Biochemist: A lone aspartate sits beside a patch of leucines on our target, an OmpA-like domain-containing protein from Betaproteobacteria.

The target sequence: MSLTIQFDFDSSKVSASSASQLDQLAKALKSDDLSPLSFRVEGHTDAKGSAEYNLNLSQARADAVKKHLQRLGVTASRLETEGMGDKDPANAADKFAAENRRVRIVTLNRP

The starting minibinder, 66 residues long: SVEELQQQRFETKVKIVTLESSFKKHKKKMSKGEKKRTKKQLKFNRKRLRKLIQAIKEAIAAEKAQ

Folding the sequences together gives this model.
């Protein structure tokens, strides 16, 4: 399973298939095996649209994923959201590819 | 690095949970071969998780010794 959640064009809605991915992610995050870790929830867009619009959309995607995980019992202080806009594409060769429309969950390196 | 190992720990645990959930949901409809492959994947990933946790412990101890 990928640690990324895919999104439709111009949407911050968590789809049914993404909800299933988030169920499994929440189970993993709540386990003793990961309990001391915190995570950054990074939102991303493809290159369509303005940079400002894409920053706002990417933040909305990250927030939607965080809210879904919180509803499933993941402690809010363990999750930090950040909108990345279109500046870090998953497919650098095709900045318009659907796979760039995603939320990425990464461990934090924090003191 | 410890950060890289923690990311791998996270990814490995998510894979384990996903395999466990899929197996529990579908095992009555799975072939004998599918069950064997899933159990093999679980065994591999559980061992990898244990090794990652130990490697993280050693890496943290090495950082503190500096």
């Amino acid at each position: 399973m990928s640690l990324t959640i895919q999104f439709d064009f111009d949407s911050s809605k968590v789809s049914a298939s993404s909800a299933s991915q988030l169920d499994q992610l929440a189970k993993a995050l709540k386990s003793d095996d990961l309990s001391p870790l915190s995570f950054r929830v990074e939102g991303h867009t493809d290159a369509k649209g303005s940079a400002e619009y894409n920053l706002n959309l990417s933040q909305a995607r990250a927030d939607a994923v965080k809210k879904h995980l919180q509803r499933l019992g993941v402690t809010a202080s363990r999750l930090e959201t950040e909108g990345m806009g279109d500046k870090d594409p998953a497919n650098a060769a095709d900045k318009f590819a659907a796979e760039n429309r995603r939320v990425r969950i990464v461990t934090l390196n924090r003191p | 690095s410890v950060e890289e190992l923690q990311q791998q720990r996270f990814e490995t645990k998510v894979k384990i949970v996903t395999l466990e959930s899929s197996f529990k949901k579908h095992k009555k409809k799975m072939s004998k071969g599918e069950k064997k492959r899933t159990k093999k994947q679980l065994k591999f990933n559980r061992k990898r998780l244990r090794k990652l946790i130990q490697a993280i412990k050693e890496a943290i101890a090495a950082e503190k010794a500096q």

How do they meet?

Structural biologist: All structures and outcomes here come from computer prediction, not measurement. The binder's first helix lays Phe10 on that hydrophobic patch, while its Arg9, Lys13 and second-helix Leu49 surround the target's aspartate, Asp33.

Biochemist: What does Q6M do in the first helix?

Structural biologist: Gln6 rests against target Leu37, and replacing it reduces predicted binding. Methionine lies against target Asn109, Arg110 and Pro111 instead, and binder Arg9 loses target Leu34, suggesting an unfavorable shift of the helix.

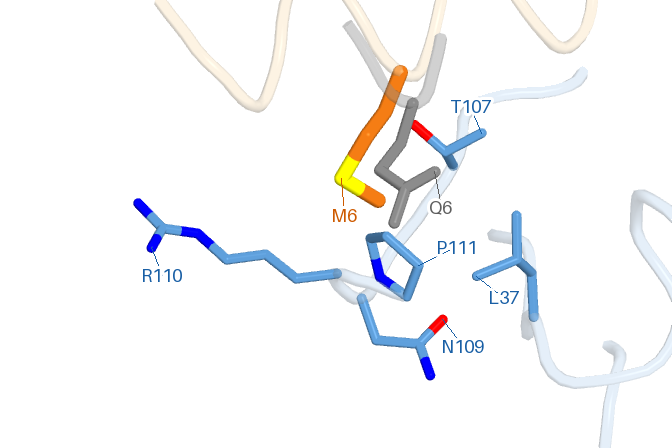
Q6M, with the old side chain gray, the new one orange, and target residues including Leu37 and Arg110 blue. These views use one predicted model apiece and draw its polar contacts as dashes; a bond that most other predictions lack is treated as absent in the text.

Biochemist: And E3W/K13A/L49R?

Structural biologist: Glu3 touches target Asn109, Lys13 forms a salt bridge with target Asp33, and Leu49 leans on that aspartate. The trial gives a predicted loss. Trp3 hydrogen-bonds to Asn109, but Ala13 keeps only target Leu34 and Arg49 hardly reaches Asp33. Losing the lysine may matter, though it isn't isolated here.

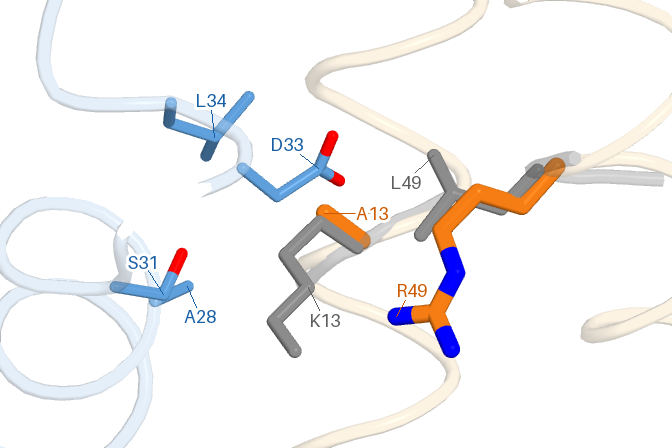
K13A and L49R near target Ala28, Asp33 and Leu34.

Biochemist: What about E3H/F10M/L49K?

Structural biologist: Alongside Glu3 and Leu49, this changes Phe10, which contacts target Leu3, Leu25, Leu29, Leu34, Phe39, Ile105 and Thr107. Predicted binding is essentially unchanged. Met10 keeps most of those partners, His3 bonds to Thr107's backbone, and Lys49 pairs with target Asp33. Gains and losses may cancel.

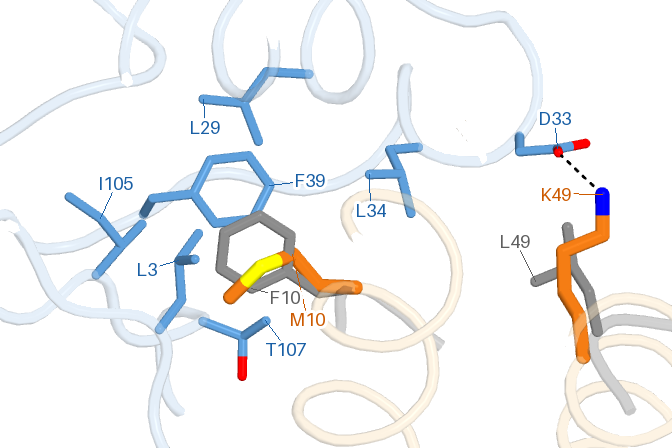
F10M and L49K with target Leu3, Asp33, Phe39 and Ile105.

Biochemist: How does R9N fare?

Structural biologist: Arg9 hydrogen-bonds to the backbone of target Asp33 and touches Leu34 beside it. The predicted loss is large, and the binder cannot be placed reliably. Asparagine may be too short to reach Leu34.

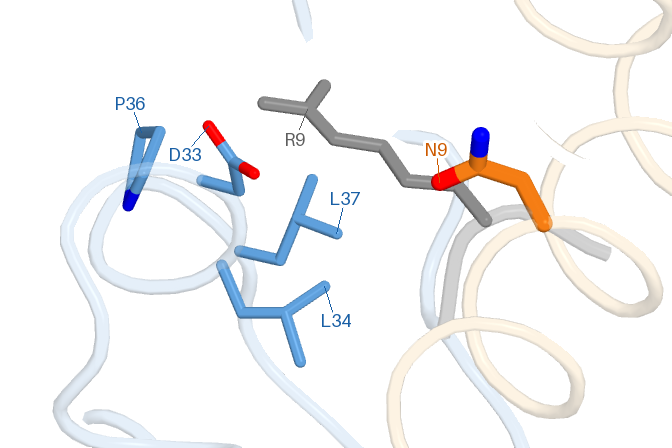
R9N beside target Asp33, Leu34, Pro36 and Leu37.

Biochemist: And S21N/K29S/L49F?

Structural biologist: Ser21 hydrogen-bonds to target Gln24, Lys29 has no regular partner, and Leu49 meets target Asp33. This underperforms in silico. Asn21 bonds to target Gln24 and Lys27, and Phe49 stays against Asp33, but binder Lys13 loses target Ala28 and binder Val17 loses Gln24. The extra bond may not repay the lost packing.

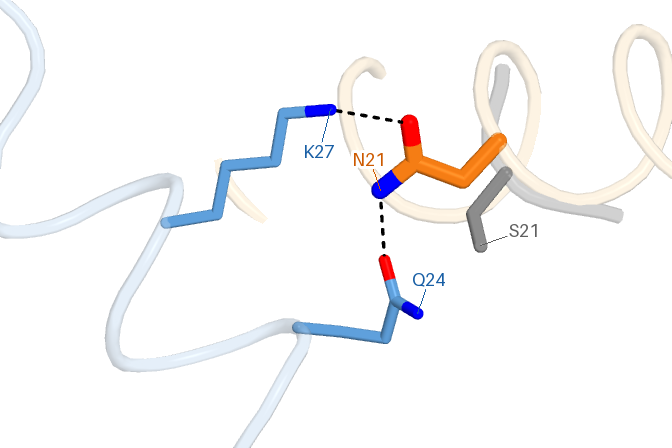
S21N with target Gln24 and Lys27.

Biochemist: What happens with E3A/Q6R/Q7F?

Structural biologist: Glu3 and Gln6 touch target loops, while Gln7 hydrogen-bonds to the backbone and side chain of Thr107 on a target strand. Predicted binding is sharply reduced, with no dependable pose. Phenylalanine cannot make those bonds, one possible cause among the three changes.

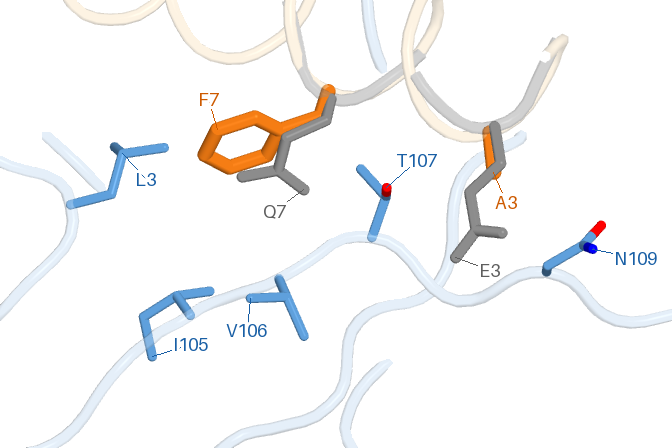
Q7F and E3A laid onto the earlier pose, near target Val106, Thr107 and Asn109.

Biochemist: And E11W/K13Y/T18Y?

Structural biologist: Glu11 touches target Leu3, Lys13 pairs with target Asp33, and Thr18 grazes target Gln24. The set is predicted to be very harmful, and its placement is uncertain. Aromatic crowding or the missing lysine could be responsible.

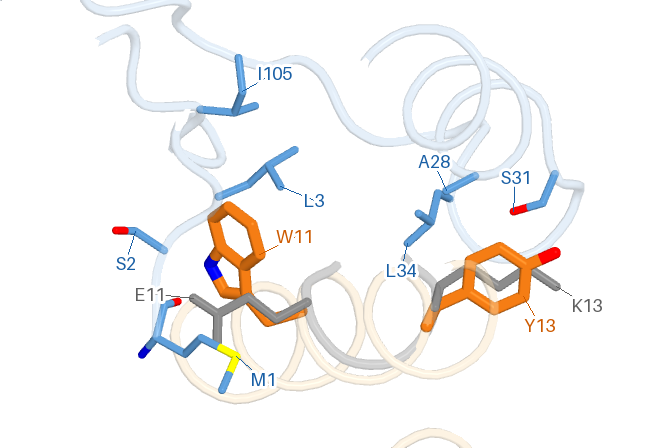
E11W and K13Y near target Leu3, Ala28 and Leu34.

Biochemist: What about F10M alone?

Structural biologist: Phe10 occupies the middle of the hydrophobic patch. Predicted binding is improved, and this becomes the working design. Met10 retains target Leu3, Leu34, Phe39 and Ile105 but loses other partners, so contacts alone don't explain the gain. A flexible chain may fit more comfortably than a rigid ring.

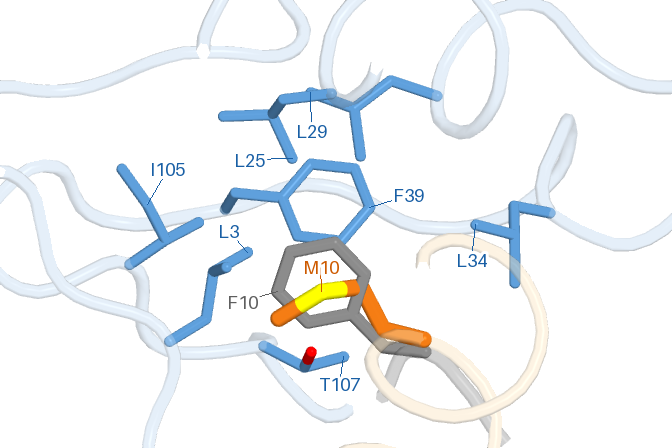
F10M among target Leu3, Leu34, Phe39 and Ile105.

Biochemist: On that background, what does E3D/R9M/T18I do?

Structural biologist: Glu3 and Thr18 only skim the target here, while Arg9 holds the backbone of target Asp33. There is a predicted loss. Asp3 remains peripheral, Met9 meets target Leu34 and Leu37, and Ile18 meets target Met1 and Gln24. Binder Lys13 and Leu49 lose packing against Asp33, which may outweigh those additions.

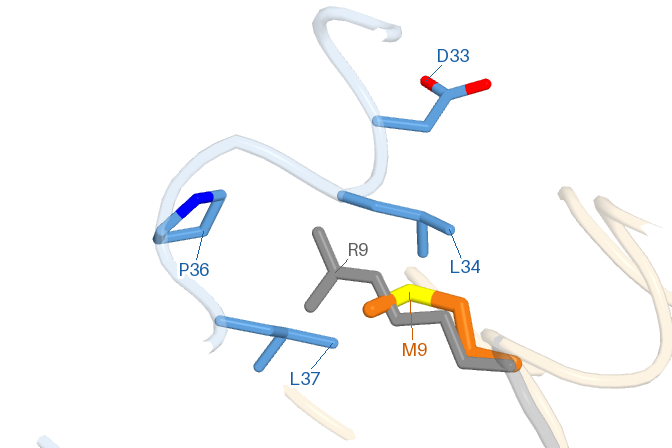
R9M beside target Asp33, Leu34 and Leu37.

Biochemist: And K13F?

Structural biologist: Lys13 lies across target Ala28 and Leu34 while pairing with Asp33. Predicted binding is greatly reduced. Phenylalanine touches all three but offers no charge, and binder Arg9 and Met10 lose Leu34. The missing salt bridge and disturbed packing probably both count.

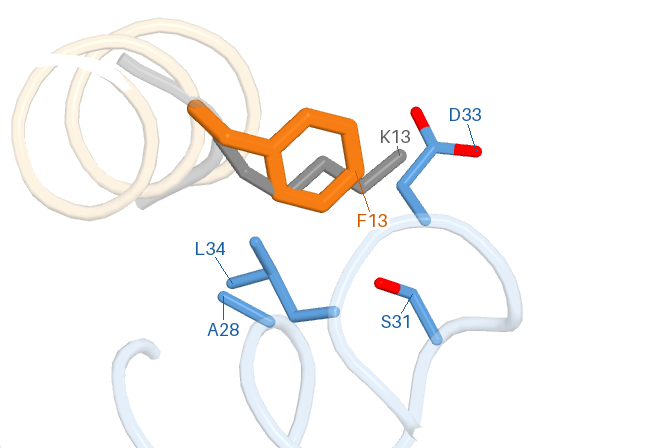
K13F with target Ala28, Ser31, Asp33 and Leu34.

Biochemist: What does I53K do in the second helix?

Structural biologist: Ile53 just brushes target Asp33. The substitution is predicted to be harmless, but isn't kept. Lys53 forms a salt bridge there, perhaps adding little because binder Lys13 already supplies one.

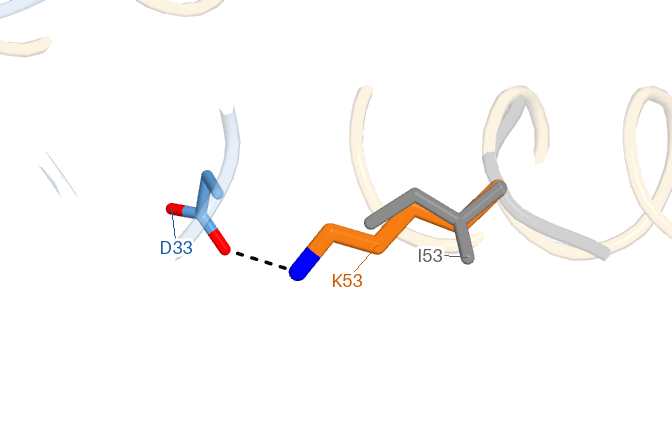
I53K beside target Asp33.

Biochemist: And L19M?

Structural biologist: Leu19 has no lasting contact with the target, and predicted binding is about unchanged. Methionine makes none either, which probably explains it.

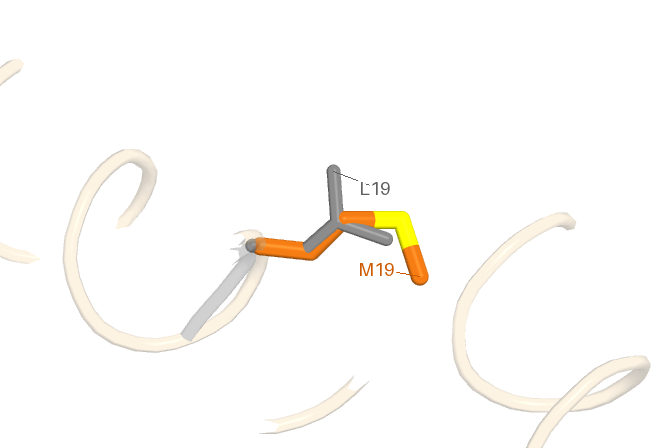
L19M, with no target residue near enough to draw.

Biochemist: How about H26Y/I53K/I60M?

Structural biologist: Of these, only Ile53 reaches the target, and only faintly. There is no clear predicted gain or loss. Lys53 again pairs with target Asp33, while Tyr26 and Met60 find no steady partners. The working design still carries only F10M.

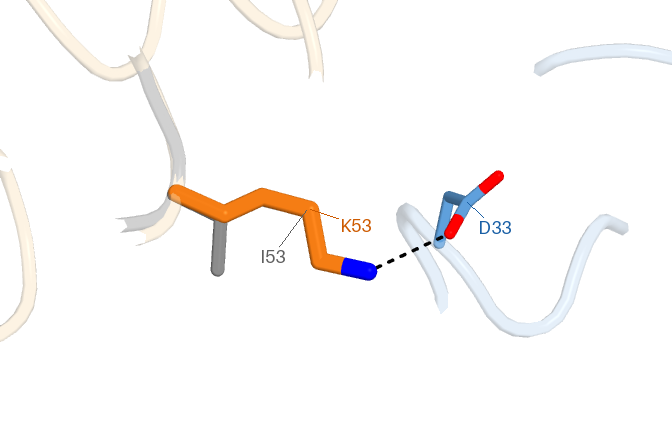
I53K with target Asp33.

Biochemist: What about K13S?

Structural biologist: Lys13 provides the salt bridge to target Asp33, and its replacement brings a large predicted loss. Serine hydrogen-bonds to Asp33, and binder Arg9 takes up a salt bridge, but neither seems to replace lysine's combination of reach, packing and charge.

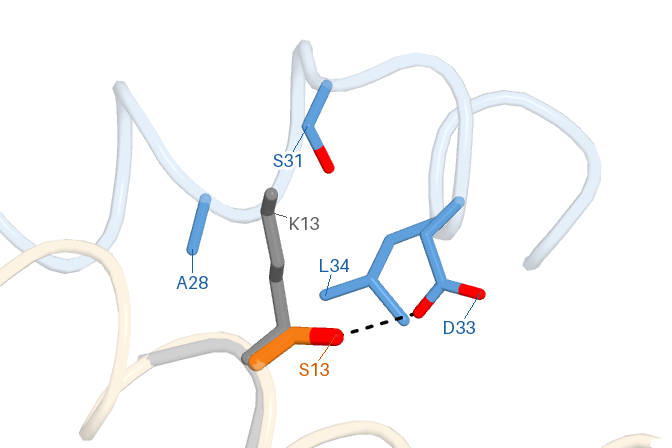
K13S near target Ala28, Asp33 and Leu34.

Biochemist: And Q6E?

Structural biologist: In the working design, Gln6 lightly touches target Leu37, Thr107 and Asn109. The variant underperforms badly in silico. Glu6 settles against Thr107, and binder Leu49 loses target Asp33. An acid at the interface without a salt-bridge partner may be costly.

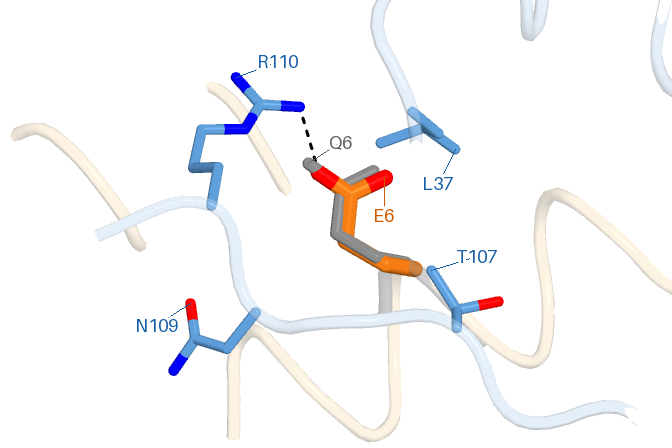
Q6E with target Leu37, Thr107, Asn109 and Arg110.

Biochemist: What does M10K do?

Structural biologist: Met10 nestles among target Leu3, Leu34, Phe39 and Ile105. Lysine is predicted to be very harmful, leaving no trustworthy pose. Burying a charge among hydrophobic groups is the likely problem.

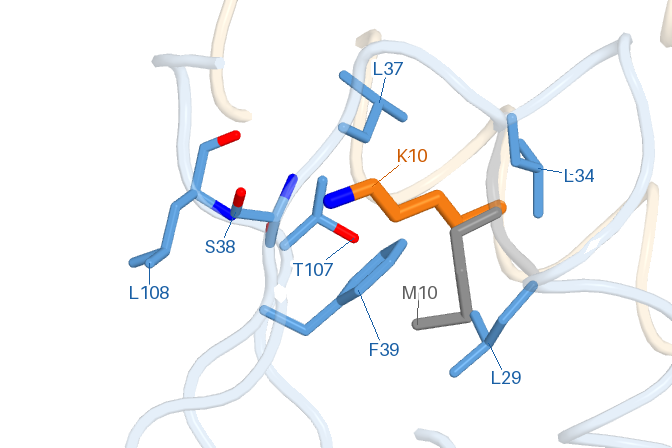
M10K laid onto the earlier pose, near target Leu29, Leu34 and Phe39.

Biochemist: And Q6D/R9L/I53K?

Structural biologist: Gln6 and Ile53 make glancing contacts, while Arg9 engages target Asp33 and Leu34. This outperforms the working design in silico and replaces it. Asp6 touches target Leu37 and Thr107 and forms a salt bridge with target Arg110, which Glu6 lacks. Leu9 keeps Leu34, and Lys53 pairs with Asp33. Binder Gln7 adds a backbone hydrogen bond to Thr107, and binder Ile60 meets Arg110. Paired charges on both sides of the patch plausibly help, but no single substitution can take the credit.

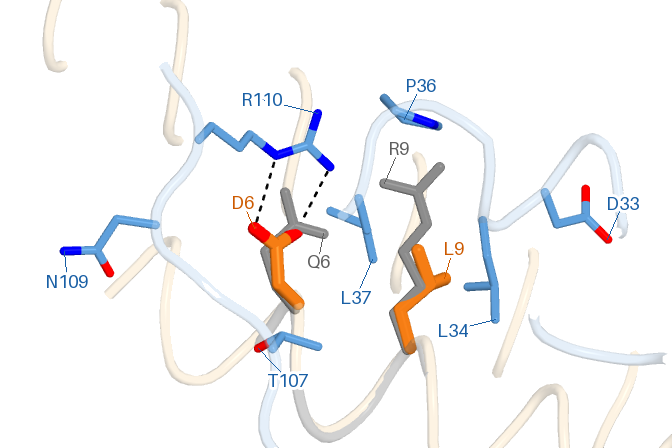
R9L and Q6D with target Leu34, Leu37, Thr107 and Arg110.

Biochemist: Which design comes out best overall?

Structural biologist: The one carrying Q6D/R9L/F10M/I53K, with a large predicted gain over the start and a confidently modelled interface.

Its sequence: SVEELDQQLMETKVKIVTLESSFKKHKKKMSKGEKKRTKKQLKFNRKRLRKLKQAIKEAIAAEKAQ

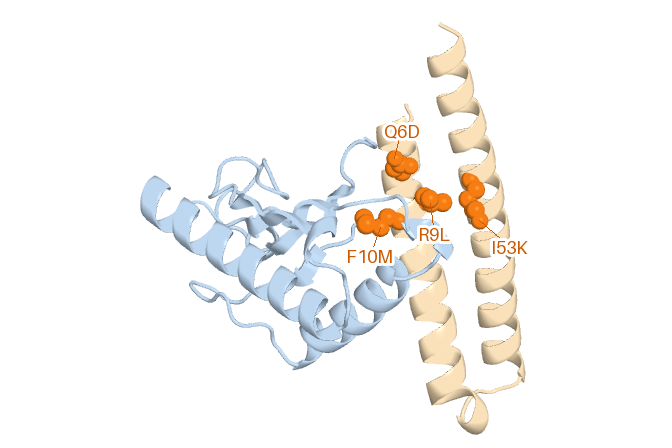
The final complex, with the target pale blue, the binder pale orange and side chains that differ from the start as orange spheres.

Biochemist: So what does this target want from a binder?

Structural biologist: The predictions favor a helix with a hydrophobic center and matched polar edges. At binder position 10, they prefer methionine to phenylalanine against target Leu3, Leu34, Phe39 and Ile105. Position 13 favors lysine, paired with target Asp33. Binder Gln7 hydrogen-bonds along the target strand and binder Val14 and Val17 cover the target helix, though none of these three is varied alone.

Aspartate at binder position 6, leucine at 9 and lysine at 53 are favored as a set, facing target Arg110, Leu34 and Asp33 respectively. The predictions argue against lysine at 10, small or aromatic residues at 13, asparagine at 9, and methionine or an unpaired glutamate at 6. They also caution against accepting a new contact at the cost of existing packing around target Asp33 and Leu34.